# Minibinder variants against bacterial ribosomal protein uL23

The binder covers a surface of the large ribosomal subunit protein uL23 where strands run alongside helices, forming a largely nonpolar patch with polar and charged side chains around its rim.

Target sequence: MKQEKLSLNDVLIRPIITEKALILREQRKYVFEVNPLANKNLVKEAVEKLFNVKVEKVNILNMKPKPKRRGIFEGKTRSWKKAVVTLKEGYTIKELEGEH

Starting design, a 90-residue minibinder: EEELLRRYREAYELYKELPPRQAAKPARSAFEWLRFFVRSMLKTDDPEEKRRFADLARYFLETFERHRARYLRYVAEGGDEDEPIYEEYQ

Computed backbone of the complex, before any changes:
Amino acid sequence: MKQEKLSLNDVLIRPIITEKALILREQRKYVFEVNPLANKNLVKEAVEKLFNVKVEKVNILNMKPKPKRRGIFEGKTRSWKKAVVTLKEGYTIKELEGEH
Amino acid sequence: EEELLRRYREAYELYKELPPRQAAKPARSAFEWLRFFVRSMLKTDDPEEKRRFADLARYFLETFERHRARYLRYVAEGGDEDEPIYEEYQ
């Protein structure tokens, strides 16, 4: 297995801070936009390393791309991935608990 | 801390010049994390949390500067701005 030299921000692009995402935090679930090349293991490692927590599981969702501008301009629209990260019991991401 | 905030404000001015294009996304993402941790640092009264947030902010400030420099070189060499330029295993 070759080492990936993705920086942490290349794996975890941004936290998702929506009403639905904030409600999930009550269940120890934190939502992030992630690099489309990331897999569950990379996301888990990035979250654990960046926030010093233990991750129970990661669910990755492929989000549909933005609406097509034209049907004939296929292929340049980029999808994005959303990861729902569930922490092991007893852990929270205190860095994310402040409102922004 | 004063130096971090000064550099953050300078970074914000540079960030505003980055287009919302795929090639700039790593730099833009790094700035958004930087801003997040600067704000967290300013909100907390716990000295240990403040120091931890400051350290994270410095990490993302350096990351922003690196990715921005990489983006500007990529564009200057005629790179496709619709192509992401993530750090690769080398």
């Amino acid at each position: 297995m070759k080492q990936e030299k993705l920086s942490l921000n290349d794996v975890l692009i941004r936290p998702i801070i929506t009403e639905k995402a904030l409600i999930l935090r009550e269940q120890r679930k934190y939502v992030f936009e992630v690099n489309p090349l990331a897999n569950k293991n990379l996301v888990k490692e990035a979250v654990e390393k960046l926030f010093n927590v233990k991750v129970e599981k990661v669910n990755i969702l492929n989000m549909k791309p933005k609406p097509k501008r034209r049907g004939i301009f296929e292929g340049k629209t980029r999808s994005w991935k959303k990861a729902v990260v569930t922490l092991k019991e007893g852990y929270t991401i205190k860095e994310l608990e402040g409102e922004h | 801390e004063e130096e971090l905030l000064r550099r953050y404000r300078e970074a914000y001015e540079l960030y505003k010049e980055l287009p919302p294009r795929q090639a700039a996304k790593p730099a833009r993402s790094a700035f958004e994390w930087l801003r997040f941790f600067v704000r967290s640092m300013l909100k907390t009264d716990d000295p240990e949390e403040k120091r931890r947030f400051a350290d994270l902010a410095r990490y993302f400030l350096e990351t922003f500067e690196r990715h921005r420099a990489r983006y500007l070189r990529y564009v200057a060499e005629g790179g496709d701005e619709d192509e992401p330029i993530y750090e690769e295993y080398q």

At the start, the binder's helix 2 presents K25, S29, W33, F36 and F37 to this surface. Helix 3 adds R52, F53, Y59, F60 and T63, and a loop brings Y86 and E87 up to target D10.

All structures and binding outcomes here come from computational prediction, not from measurement. Each mutant is compared with the parent, meaning the best design up to that point.

## R52Y

R52Y, on binder helix 3, ranks worse than the parent. The arginine forms a salt bridge with target E95, while the mutant cannot be placed reliably on the target. Tyrosine has no positive charge to offer the glutamate, which plausibly accounts for the drop.

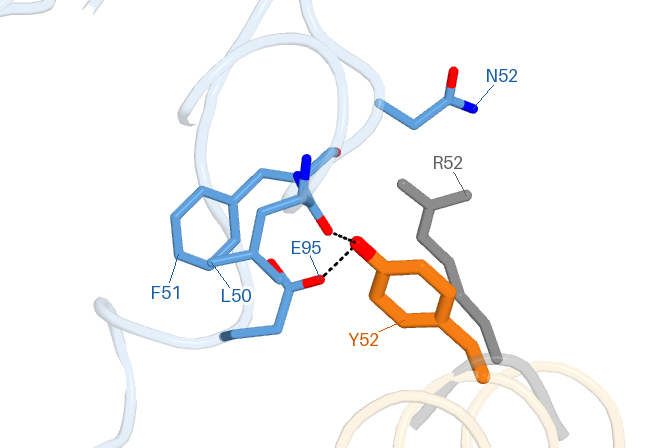
R52Y near target L50, F51, N52 and E95, with the old side chain in gray, the new one in orange and target residues in blue. These views use one predicted model apiece and draw its polar contacts as dashes; the description keeps to bonds found in a majority of the models.

## R52S

With R52S, predicted binding is reduced. Serine is short and neutral, so it cannot reproduce the salt bridge to target E95, and the binding mode is again uncertain. A large and a small replacement both fall short, suggesting that arginine's charge and reach matter more than bulk.

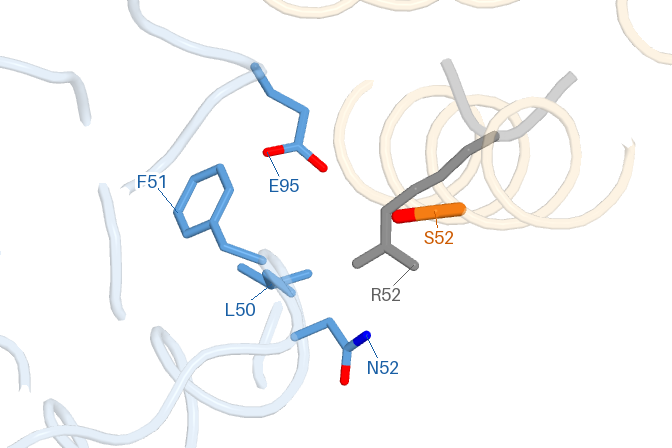
R52S, shown with target L50, F51, N52 and E95.

## W33I

The helix 2 mutant W33I is expected to be a weaker binder. The parent's tryptophan rests against target L12, I13, R14, P15, F32 and F51 and hydrogen bonds to the backbone of L12 and I13. Isoleucine is hydrophobic but has neither the broad ring nor its NH donor. That is a likely cause, although the mutant's own contacts are too uncertain to read.

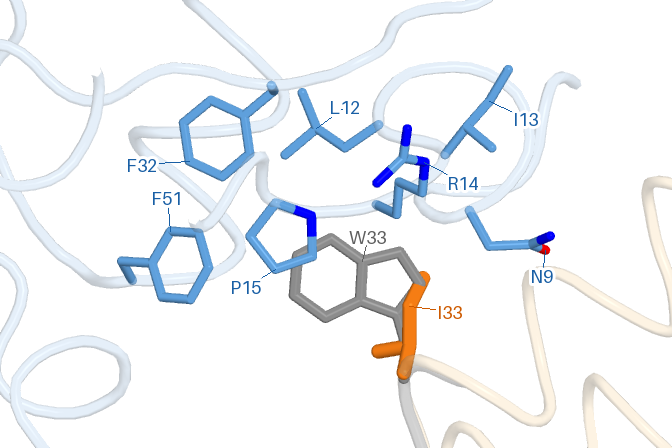
W33I laid onto the parent's pose, among target N9, L12, I13, R14, P15, F32 and F51.

## S29N+H67N

S29N+H67N underperforms in silico. In the parent, S29 on helix 2 hydrogen bonds to target N9 and the backbone of target I13, whereas H67 on helix 3 only grazes target N9 and D10. Asparagine may fit poorly where the small serine sits, but the mutant has no dependable placement and neither change is tested alone.

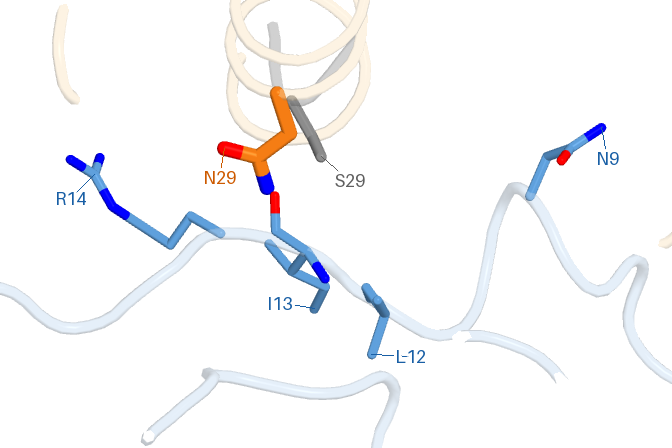
The S29N change beside target N9, L12, I13 and R14.

## R52Y+E87Q

The predicted effect of R52Y+E87Q is negative. Binder E87 makes a backbone hydrogen bond to target D10 while holding a like charge close to it, so a neutral glutamine could in principle ease repulsion. Any such relief does not make up for R52Y, which removes the salt bridge to target E95. No clear binding mode emerges, and the starting design remains the parent.

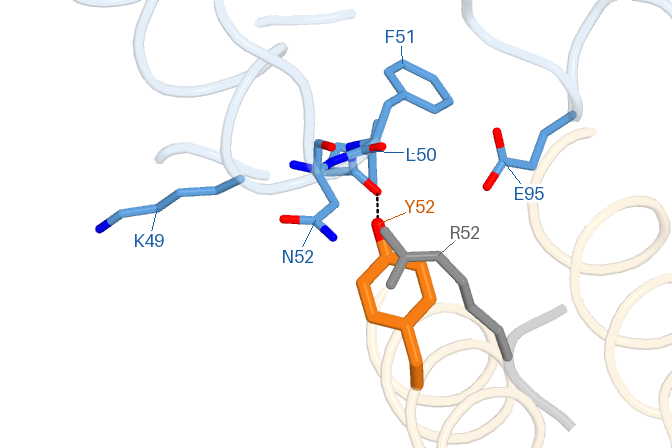
The R52Y change with target K49, L50, F51, N52 and E95.

## E32F

E32F ranks far better and becomes the parent. The glutamate on helix 2 has no consistent target partner, whereas the phenylalanine lies against target P15. Aromatic rings pair well with proline, and replacing a charge beside this nonpolar patch probably helps as well. The binder also shifts, so that its R52 gains a hydrogen bond to the backbone of target L50 and its Y86 meets target P36. The benefit may therefore extend beyond the new ring.

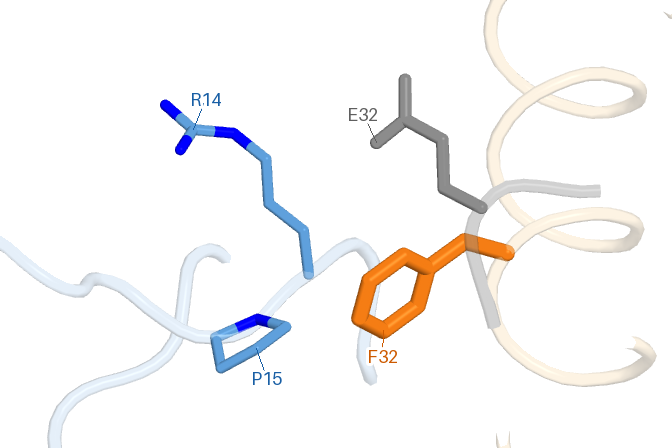
E32F next to target R14 and P15.

## F36V+F53Y

Predicted binding is improved by F36V+F53Y, and both changes are carried forward. On helix 2, F36 contacts target F51, E95, L96 and E99, of which the smaller valine keeps E95 and E99. On helix 3, tyrosine preserves the packing of F53 against target E95 and adds a hydrogen bond to it, a natural use for a hydroxyl.

Elsewhere, binder W33 reaches target L96, and salt bridges form from binder R35 to target E99 and from binder E49 to target K94. The gain cannot be assigned to either change separately.

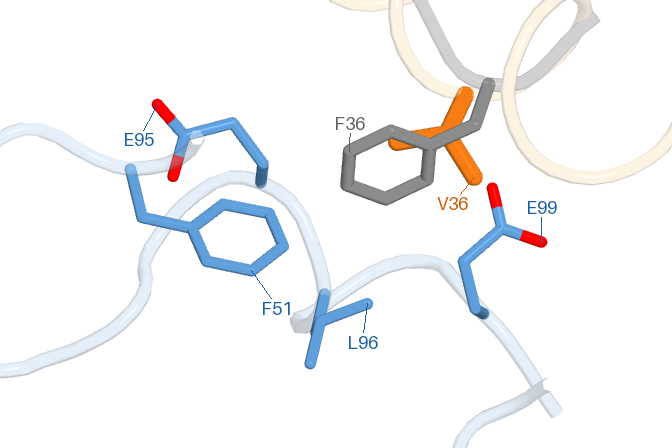
The F36V change among target F51, E95, L96 and E99.

## W33N

W33N is expected to be a much weaker binder than the parent. The tryptophan now spans the target patch from L12 through P15 to F32, F51 and L96, with its backbone hydrogen bonds intact. Asparagine can donate a hydrogen bond but is probably too small and polar to cover this surface, and the mutant finds no convincing position.

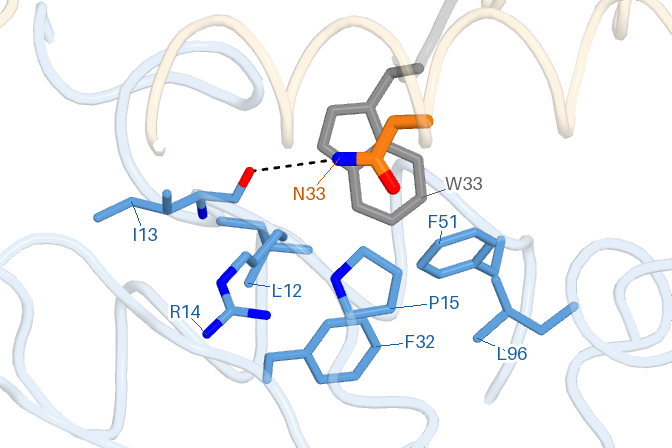
W33N surrounded by target L12, I13, R14, P15, F32, F51 and L96.

## W33M

W33M sharply reduces predicted binding. Of the tryptophan's target partners, methionine retains only P15, and the backbone hydrogen bonds disappear. The binder shifts and its V36 picks up target L96, apparently with little compensation. A flexible hydrophobic chain seems a poor substitute for the flat indole.

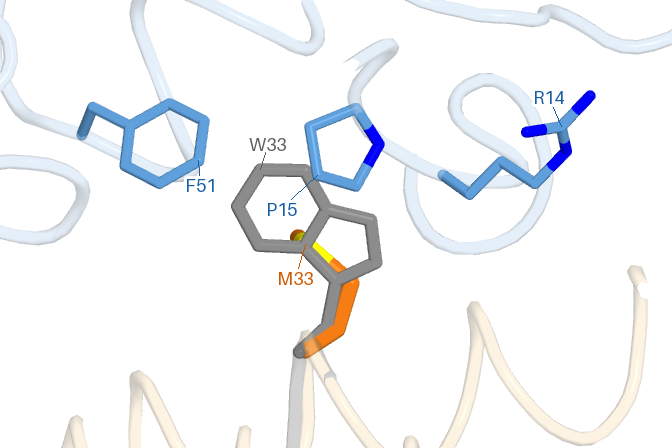
W33M with the parent laid onto the new pose, near target R14, P15 and F51.

## F37Y

F37Y leaves predicted binding essentially unchanged and is not kept. This helix 2 position gives up packing against target F51 and gains a hydrogen bond to the backbone of target L50. The trade may be even, or neither contact may count for much.

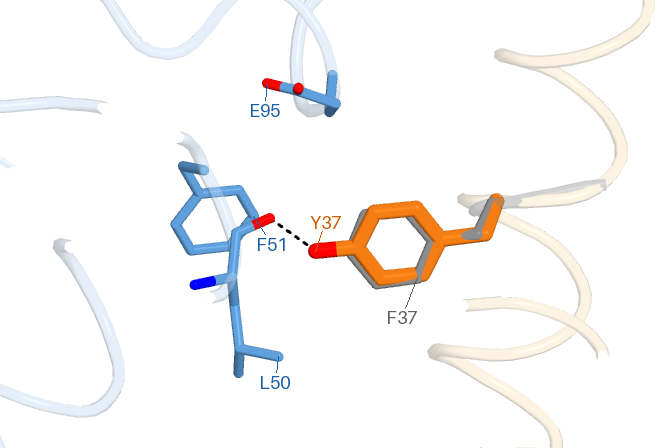
F37Y alongside target L50, F51 and E95.

## Y86F

The loop mutant Y86F ranks about level with the parent, which stays in place. Tyrosine touches target I13, N35 and P36, while phenylalanine touches only I13. The hydroxyl and the contacts with that target loop appear dispensable here.

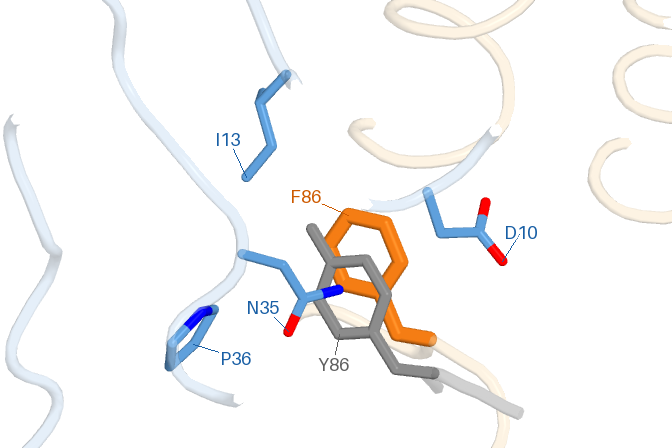
Y86F with target D10, I13, N35 and P36.

## E49Q

The predicted effect of E49Q is roughly neutral, so the parent keeps E49. The helix 3 glutamate forms a salt bridge with target K94, and glutamine makes no lasting contact. Ion pairs at a rim often add little because water competes for both charges, which may be the case here.

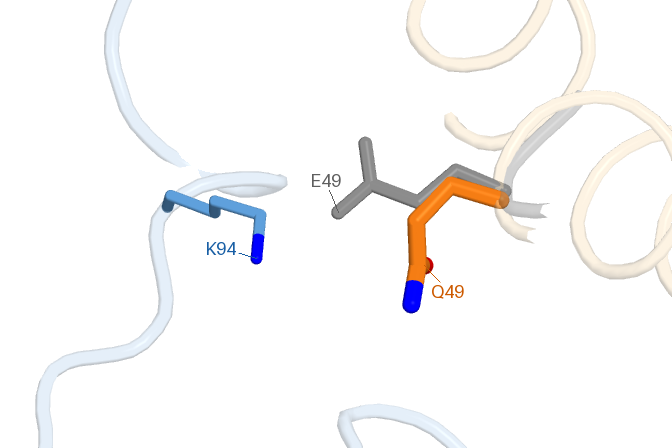
E49Q opposite target K94.

## R52L+Y86F

R52L+Y86F ranks far worse. In the parent, R52 engages both target E95 and the backbone of target L50, and Y86 lies against target I13, N35 and P36. The mutant's placement is unreliable. Since Y86F alone is tolerated in this parent, R52L is the likely cause: a leucine side chain can make neither of arginine's polar interactions.

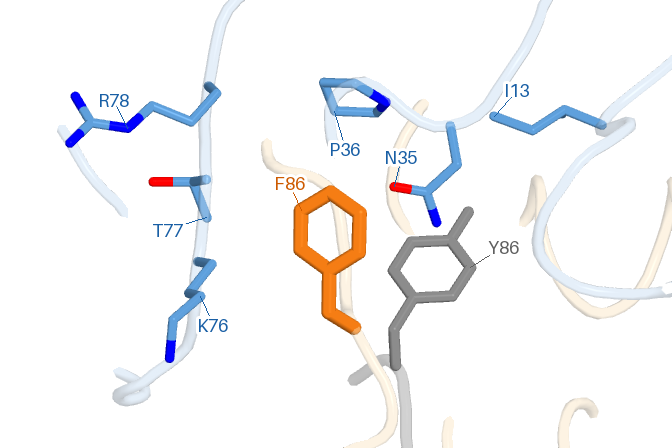
The Y86F change near target I13, N35, P36, K76, T77 and R78.

## W33Y+Y86H

W33Y+Y86H underperforms by a wide margin in silico. Tyrosine merely brushes the patch that tryptophan covers and lacks its backbone hydrogen bonds. Histidine loses the contacts of Y86 with target I13, N35 and P36, and binder R52 lets go of the target L50 backbone. The other W33 mutants make W33Y the main suspect, but a contribution from Y86H cannot be excluded.

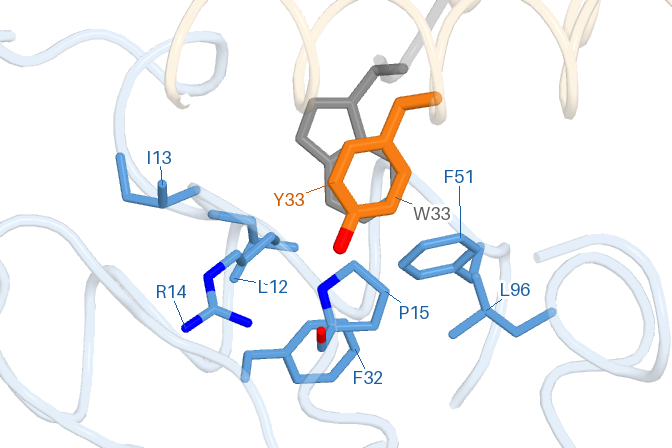
The W33Y change among target L12, I13, R14, P15, F32, F51 and L96.

## R66Q

R66Q is expected to bind about as well as the parent and is not adopted. The helix 3 arginine only skims target N9 and D10, and glutamine has no regular partner. The salt bridge from binder R35 to target E99 also disappears, suggesting that it adds little.

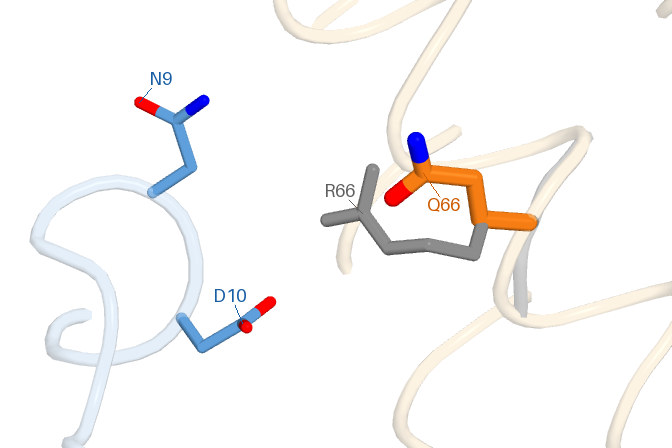
R66Q close to target N9 and D10.

## Y59E

Y59E outperforms the parent in silico and is carried forward. The helix 3 tyrosine both packs against target N9 and hydrogen bonds to it, whereas glutamate hardly reaches it. Binder T63 also loses its packing there. These lost contacts do not explain the improvement.

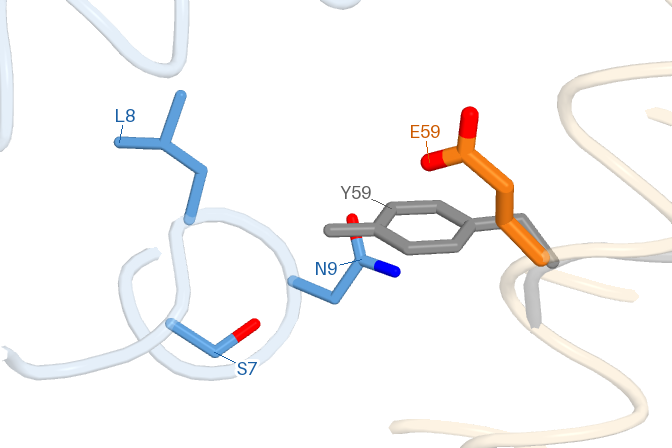
Y59E beside target S7, L8 and N9.

## W33Q

Predicted binding is reduced with W33Q. Glutamine keeps a hydrogen bond to the backbone of target L12 but loses the one to target I13, along with all of the tryptophan's packing. A donor alone appears insufficient without a ring to cover the patch.

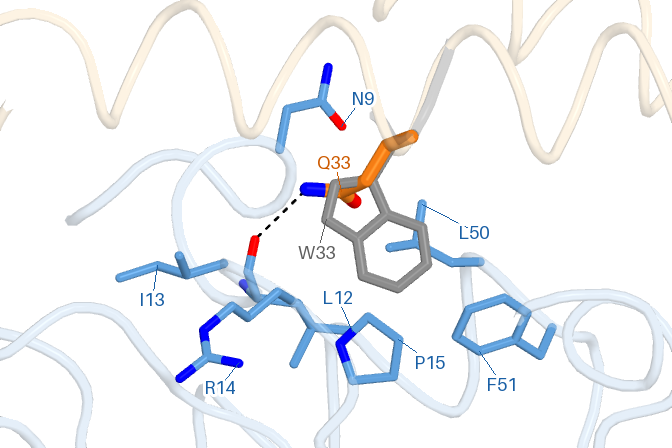
W33Q with target N9, L12, I13, R14, P15, L50 and F51.

## F37D

F37D ranks about the same as the parent and does not replace it. Phenylalanine leans on target L50 and F51, while aspartate makes no persistent contact. Together with F37Y, this suggests that position 37 contributes little despite touching the nonpolar patch.

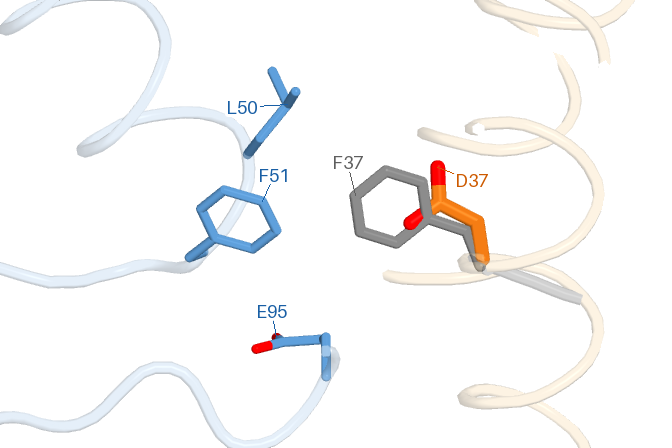
F37D near target L50, F51 and E95.

## E32F+F36V+F53Y+Y59E

The best design overall carries E32F+F36V+F53Y+Y59E. It ranks far better than the start, and its interface is predicted with confidence.

Final sequence: EEELLRRYREAYELYKELPPRQAAKPARSAFFWLRVFVRSMLKTDDPEEKRRYADLAREFLETFERHRARYLRYVAEGGDEDEPIYEEYQ

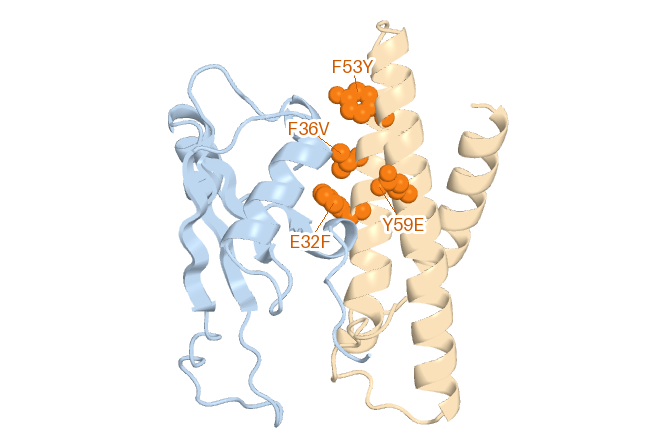
The whole final complex, with the target in pale blue, the binder in pale orange and the side chains that differ from the start as orange spheres.

## What uL23 wants from a binder

The predictions favor tryptophan at binder position 33, covering the target's nonpolar patch while hydrogen bonding to the backbone of target L12 and I13. Beside it, they strongly prefer phenylalanine to glutamate at position 32, against target P15. The other apparent anchor is arginine at 52, which links target E95 and the backbone of target L50.

Around these, binder V36 and Y53 are favored as a pair near target E95, and glutamate is preferred to tyrosine at 59 for reasons that remain unclear. Keeping binder S29 and H67 is the cautious choice, since changing both to asparagine lowers predicted binding. Binder positions 37, 49 and 66 tolerate the changes tried, and 86 accepts phenylalanine, so a visible contact is not always an important one.

Above all, the predictions argue against removing the positive charge at binder position 52 or putting a smaller side chain at 33, whether hydrophobic or polar.